Engineer: What surface does this 72-residue minibinder cover on its target, a tetratricopeptide repeat 32-like protein from Malacalcyonacea?

Target: MATATPISVEEFSLLEKEAKNLMTNGEVEKAETLYTNFIERTQETTSDRKFLALATNNRGHLRYLTVDFYGAIQDYTAAIELDPSLAVSYYNRGQIHYRMGRFKLAIDDLERALEVDPNFTDAQDNLRQARKDFAT

Starting binder: LSLSRRRRRRGGGGNDEDDEEIEELYEELEAMIEKDQRENKNNGNYIHHPDDDQAKFRRLARRLEELERRQQ

Analyst: A mostly helical face. The binder's second helix lies on a hydrophobic patch formed by target Y64, L65, V67 and F69. A long loop runs past target Y91, N92 and Q95, and the third helix covers the stretch around target R99 and R102. All structures and binding effects here are computed, and would need confirming by experiment.

Engineer: Does the binder bind the target better with H49K, in the long loop?

Analyst: No, the prediction is about the same. Histidine hydrogen-bonds to target N126 and rests against Q129, while lysine only grazes Y91 and N126. Those histidine contacts seem to count for little here. The starting design remains the parent, the design on which substitutions are made.

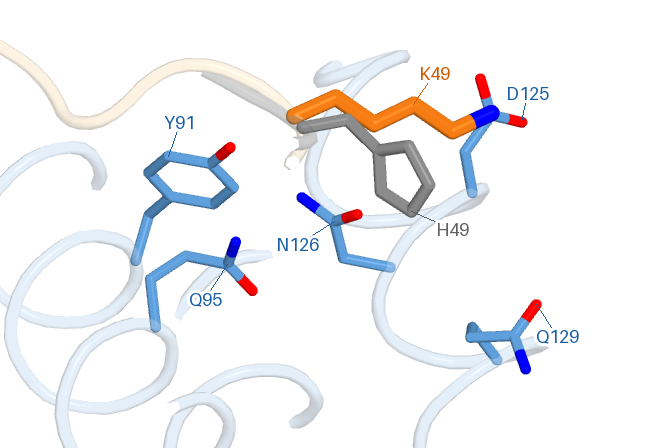
H49K, with the old side chain gray, the new one orange and target residues including Y91, N126 and Q129 blue. Throughout, dashed lines are the polar contacts of just the one model drawn; the text goes by what most predictions agree on, which may be fewer bonds.

Engineer: How does F57E, in the third helix, alter recognition of the target?

Analyst: Predicted recognition worsens greatly. Phenylalanine lies against target F69 and R99, and with glutamate the binder has no reliable placement. Putting a charge where a ring met nonpolar surface is probably costly.

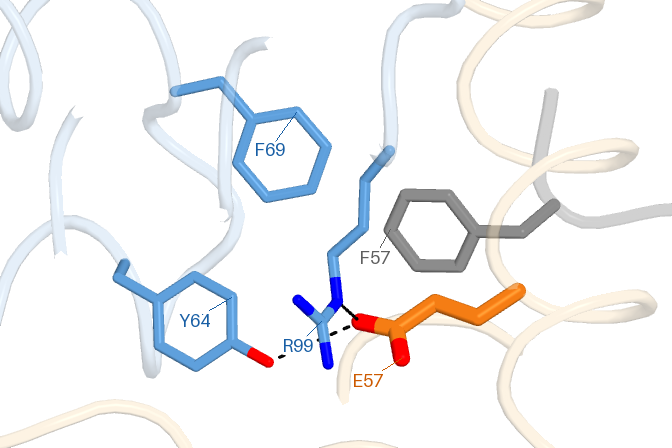
F57E with target Y64, F69 and R99.

Engineer: Would a variant with P50G in the loop and F57M bind more weakly than the parent, or more strongly?

Analyst: More weakly, by prediction. Glycine gives up most of proline's contact with target R99, and methionine keeps R99 but loses F69. Binder R58 also trades target M100 for Y98. A looser loop or the missing ring could be responsible.

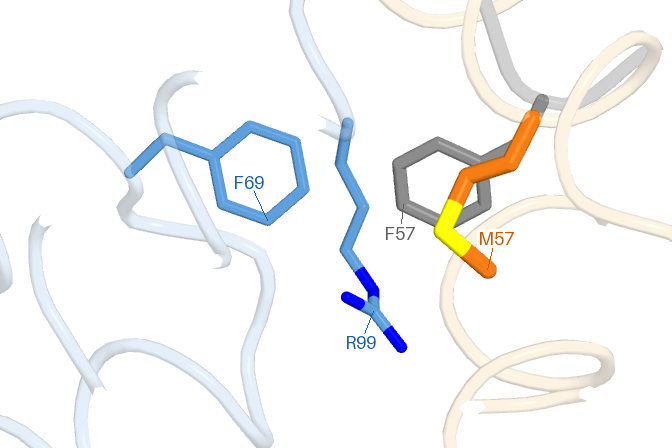
F57M with target F69 and R99.

Engineer: What is the predicted consequence of S2L in the first helix with G44P in the loop?

Analyst: Improvement. Glycine only brushes target H61, whereas the proline's backbone hydrogen-bonds to it. Serine grazes target E29, and leucine finds no lasting partner. Elsewhere, binder R5 engages target T66 and binder D36 pairs with target R99, though binder Y46 loses its hydrogen bond to target D122. Proline may steady the loop, but neither substitution is tested alone. This variant becomes the parent.

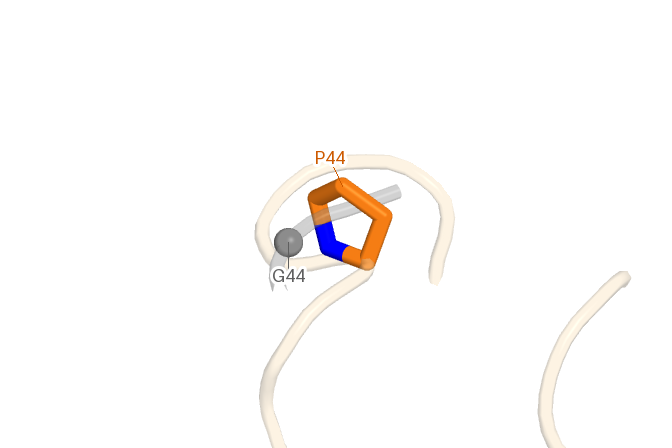
G44P, with no target residue near enough to be drawn.

Engineer: What happens to binding with H49R?

Analyst: It is expected to go down. In this parent, histidine hydrogen-bonds to target Q95 and N126 and nestles against Y98 and R99. Arginine only leans on N126, and the backbone of binder I47 loses its bond to target Q95. The compact ring seems to fit better than a long cation.

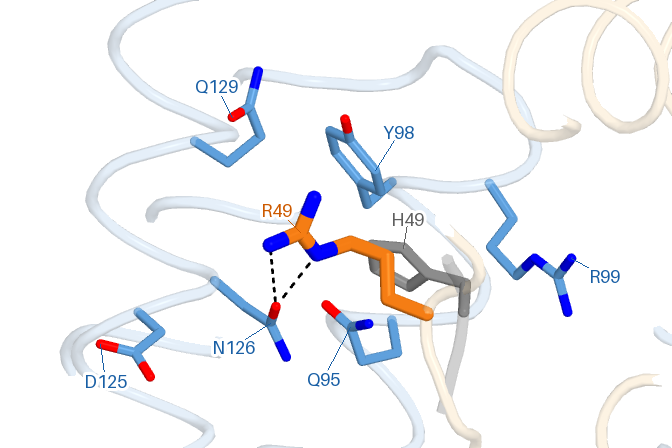
H49R with target Q95, Y98, R99 and N126.

Engineer: Does the loop variant I47L retain, exceed or fall short of the parent's binding?

Analyst: It falls short in the predictions. Isoleucine sits against target Y64, N92, Q95 and I96, while its backbone bonds to Y91, N92 and Q95. With leucine the binder shifts, leaving that residue just skimming target N126. Branching next to the backbone may help hold the loop in shape.

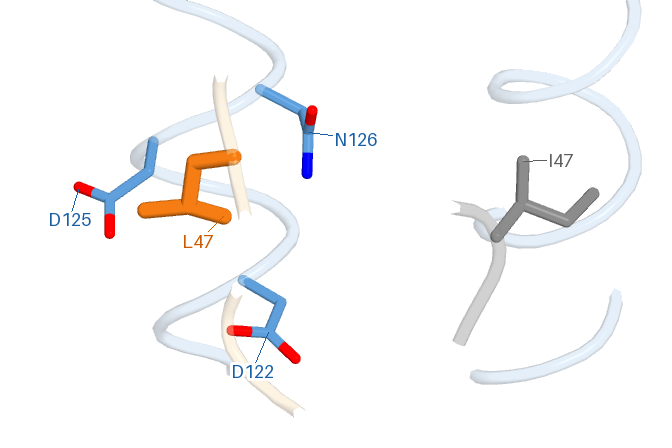
I47L with target D122, D125 and N126, the old binder laid onto the new pose.

Engineer: Does the binder do better with I47V and H49K together?

Analyst: No, predicted binding is worse. Valine keeps the backbone bond to target Y91 and touches Q95 and N126, but loses Y64, N92 and I96. Lysine holds none of histidine's contacts. Valine may be too short despite its similar branching, though either substitution could cause the decline.

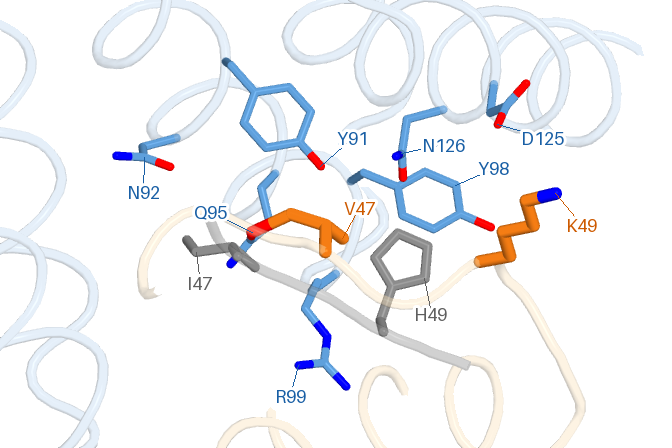
I47V and H49K with target residues including Y91, N92, Q95 and N126.

Engineer: How does D36H, in the second helix, alter recognition?

Analyst: Modelled recognition worsens. Aspartate forms a salt bridge with target R99, and the mostly neutral histidine has no stable partner. Binder D52 picks up target R99, apparently without making up for that loss and for others in the loop.

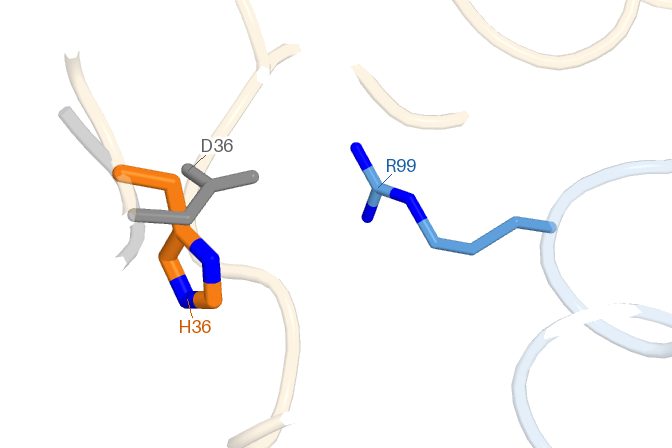
D36H with target R99.

Engineer: Would L2Y with I33V, in the first and second helices, bind more weakly or more strongly?

Analyst: More weakly is the expectation. Isoleucine spans target Y64, L65 and F69, and the shorter valine no longer reaches F69. Tyrosine adds only a glancing touch on target E29. Thinner coverage of the hydrophobic patch is a plausible cause, but the two effects cannot be separated.

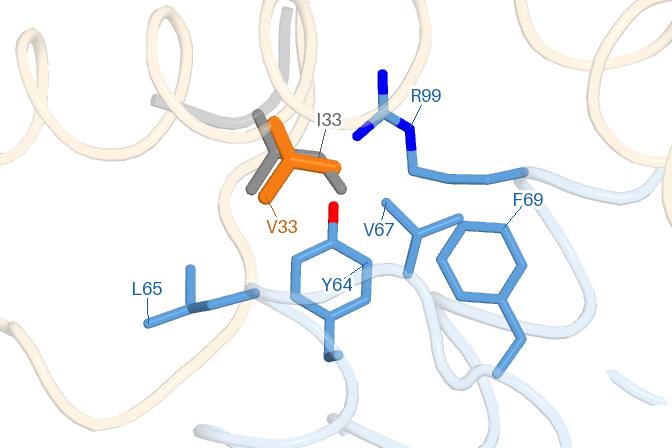
I33V with target Y64, L65 and F69.

Engineer: Give me a verdict on the computed effect of L29I, in the second helix.

Analyst: None. Isoleucine keeps leucine's contact with target V67 and adds F69, while binder R5 loses contacts with target E32 and T66. Either hydrophobic side chain seems adequate, and the parent keeps leucine.

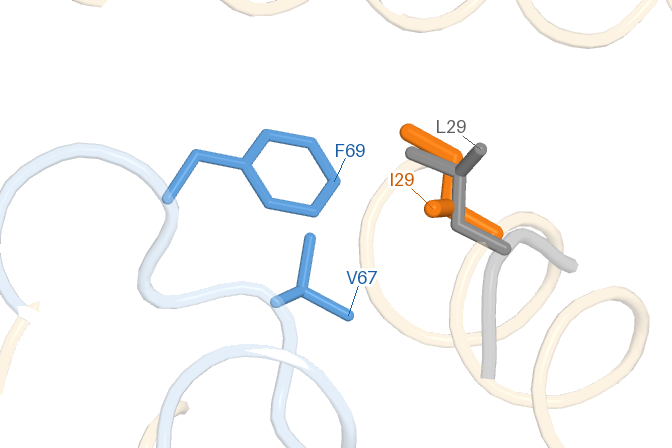
L29I with target V67 and F69.

Engineer: What happens to binding with Q54A, in the third helix?

Analyst: It is predicted to drop. Glutamine rests on target Y98, which alanine hardly reaches. Binder I47 and H49 also lose their hydrogen bonds to target Q95, so a longer side chain here may help seat the loop.

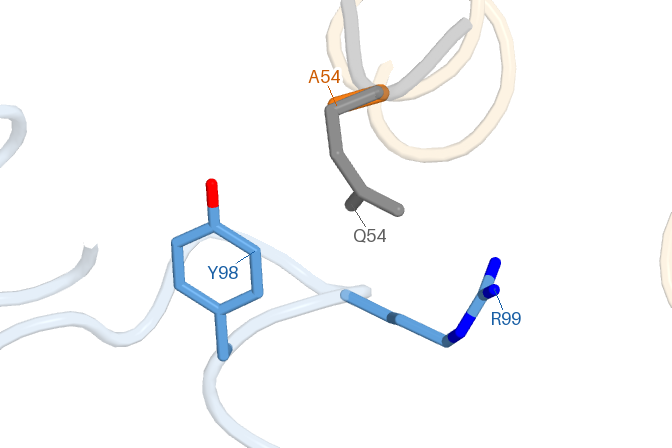
Q54A with target Y98 and R99.

Engineer: Does E65R, further along that helix, retain, exceed or fall short of the parent's binding?

Analyst: It falls short, as modelled. Glutamate touches target M100 and forms a salt bridge with R102. Arginine puts a positive charge beside that same target arginine, presumably turning attraction into repulsion.

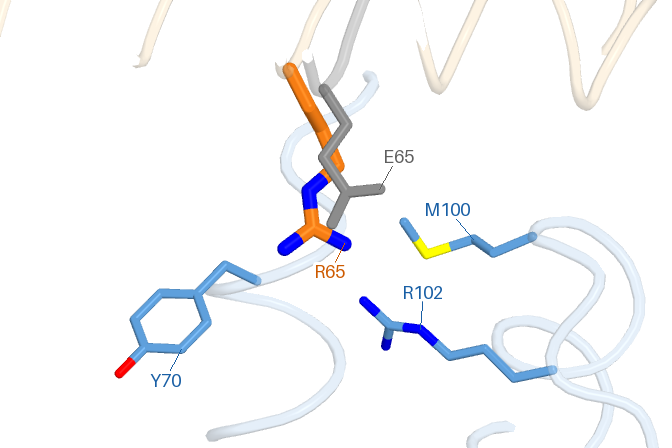
E65R with target Y70, M100 and R102.

Engineer: Does the binder bind better with Q54E?

Analyst: Yes, predicted binding is better. Glutamate is about the size of glutamine and keeps the contact with target Y98, while its charge adds a salt bridge to R99. That seems to outweigh binder R5 letting go of target E32 and T66. This variant is now the parent.

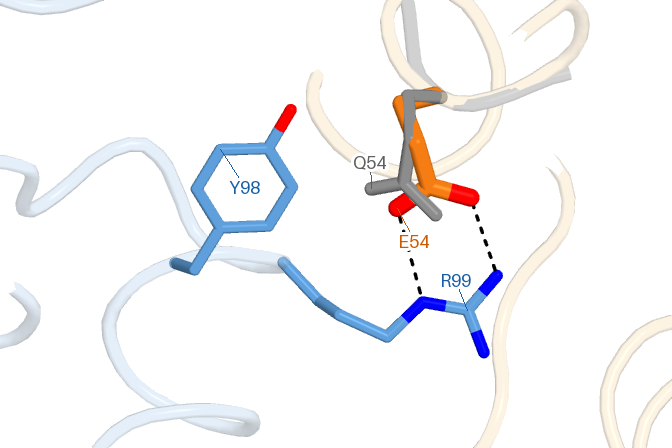
Q54E with target Y98 and R99.

Engineer: How does R62Q, also in the third helix, alter recognition?

Analyst: Computed recognition is essentially unchanged. Arginine hydrogen-bonds to the backbone of target M100 and G101, and glutamine keeps the bond to M100. A neutral donor appears to suffice, though the parent keeps arginine.

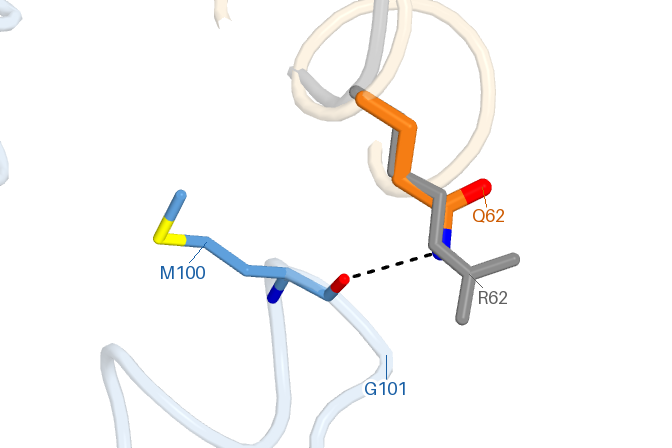
R62Q with target M100 and G101.

Engineer: Would the loop variant N45F bind more weakly than the parent, or more strongly?

Analyst: More weakly, the predictions say. The backbone bond to target N92 survives, and the ring adds contact with target M23, Y35, N58, H61 and L62. Binder Y46 gains a hydrogen bond to target D122, while binder I47 loses its bond to target Q95. The bulk may disturb the loop, but the contacts do not clearly explain the decline.

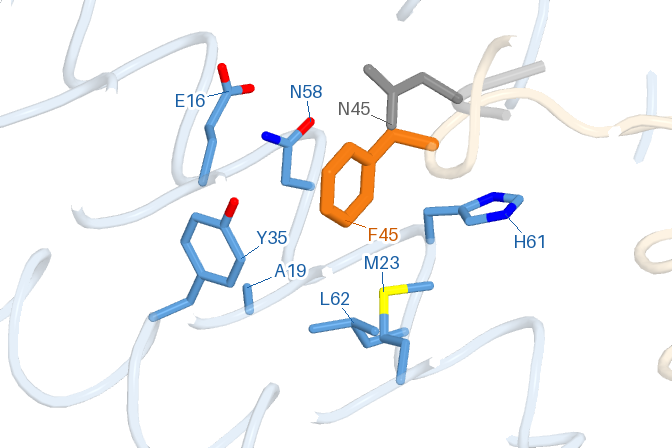
N45F with target M23, Y35, N58, H61 and L62.

Engineer: What is expected from L1F, at the binder's tip, together with I47Q?

Analyst: Decline. Phenylalanine loses leucine's contact with target T66, and glutamine keeps none of isoleucine's partners. The binder shifts, and its P44 and N45 lose their backbone bonds to target H61 and N92. Given I47L, losing isoleucine is the likelier cause, though this pair cannot establish that.

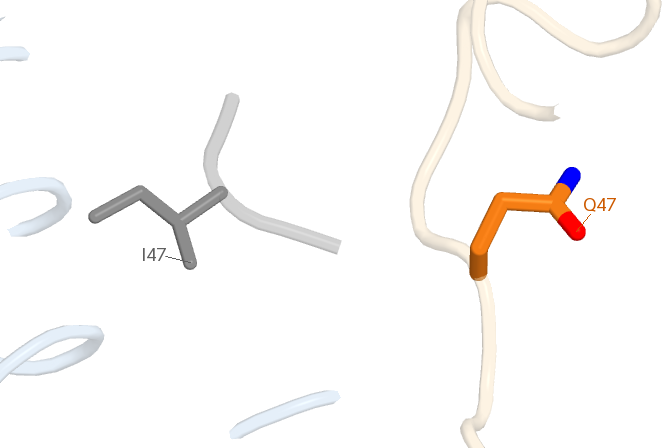
I47Q, the old binder laid onto the new pose, with no target residue near enough to be drawn.

Engineer: What happens to binding with L1H?

Analyst: It is expected to stay put. Histidine gives up leucine's contact with target T66 at no evident cost, which suggests that contact is dispensable and points further toward I47Q in the previous variant. The parent keeps leucine.

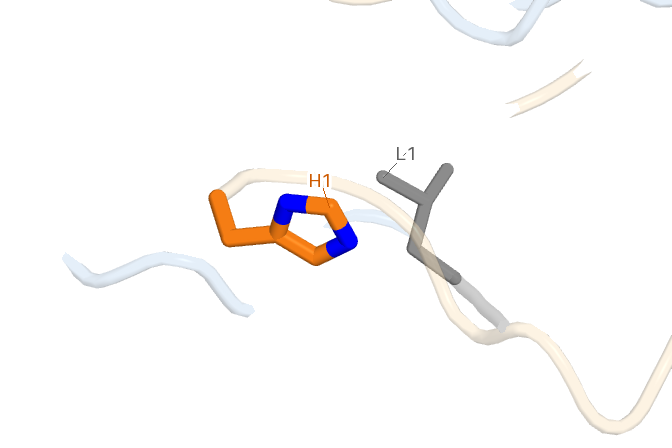
L1H, the old binder laid onto the new pose, with no target residue within drawing range.

Engineer: Does H49K on the present parent retain, exceed or fall short of its binding?

Analyst: It is predicted to fall short. Lysine loses histidine's hold on target Q95, Y98, R99 and N126, and binder Y46 and I47 each lose some contact too. The same substitution is neutral in the starting design, probably because histidine does less there. A position's tolerance can change as the rest of the binder changes.

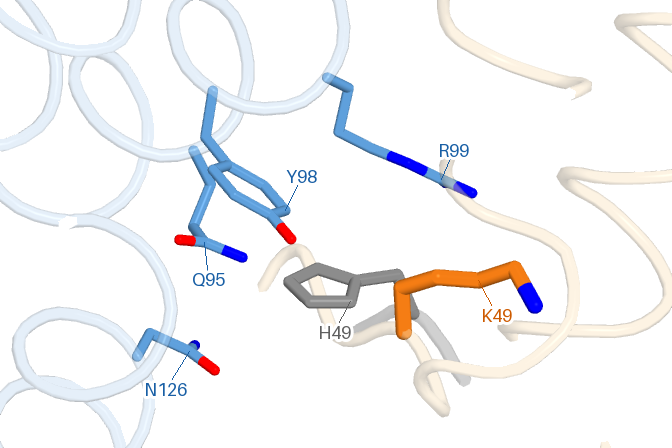
H49K with target Q95, Y98, R99 and N126.

Engineer: Which design comes out best overall?

Analyst: The one carrying S2L, G44P and Q54E. It is predicted to bind better than the start, with a confidently modelled interface.

Its sequence: LLLSRRRRRRGGGGNDEDDEEIEELYEELEAMIEKDQRENKNNPNYIHHPDDDEAKFRRLARRLEELERRQQ

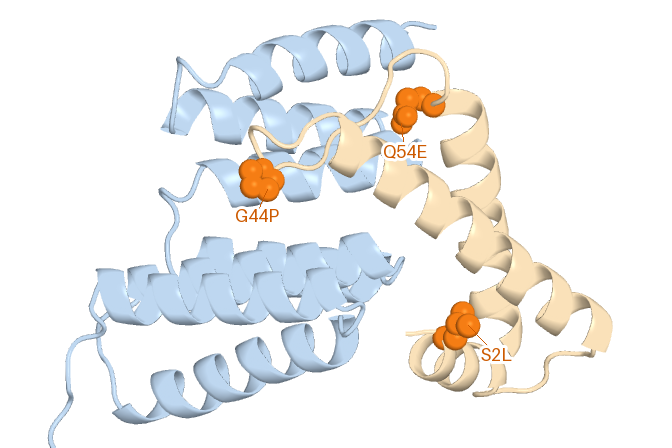
The whole final complex, target pale blue and binder pale orange, with side chains that differ from the start as orange spheres.

Engineer: So what does this target want from a binder?

Analyst: The predictions favor a closely fitted loop whose backbone bonds to target H61, Y91, N92 and Q95. That means isoleucine at binder position 47 and histidine at 49, with Y46 lying against target V88, Y91 and F120. Proline at 44 probably helps, although it comes paired with S2L.

On the helices, they favor hydrophobic side chains large enough to reach target F69, namely binder I33 and F57. They also favor acids facing the target's arginines: binder D36 and E54 for R99, and binder E65 for R102. Binder positions 1, 29 and 62 tolerate the single substitutions tried.

They argue against an acid at binder position 57 above all, and against a positive charge at 65, long cations at 49 in the improved loop, alanine at 54 and a bulky ring at 45. At 47, even a substitution as mild as leucine is disfavored.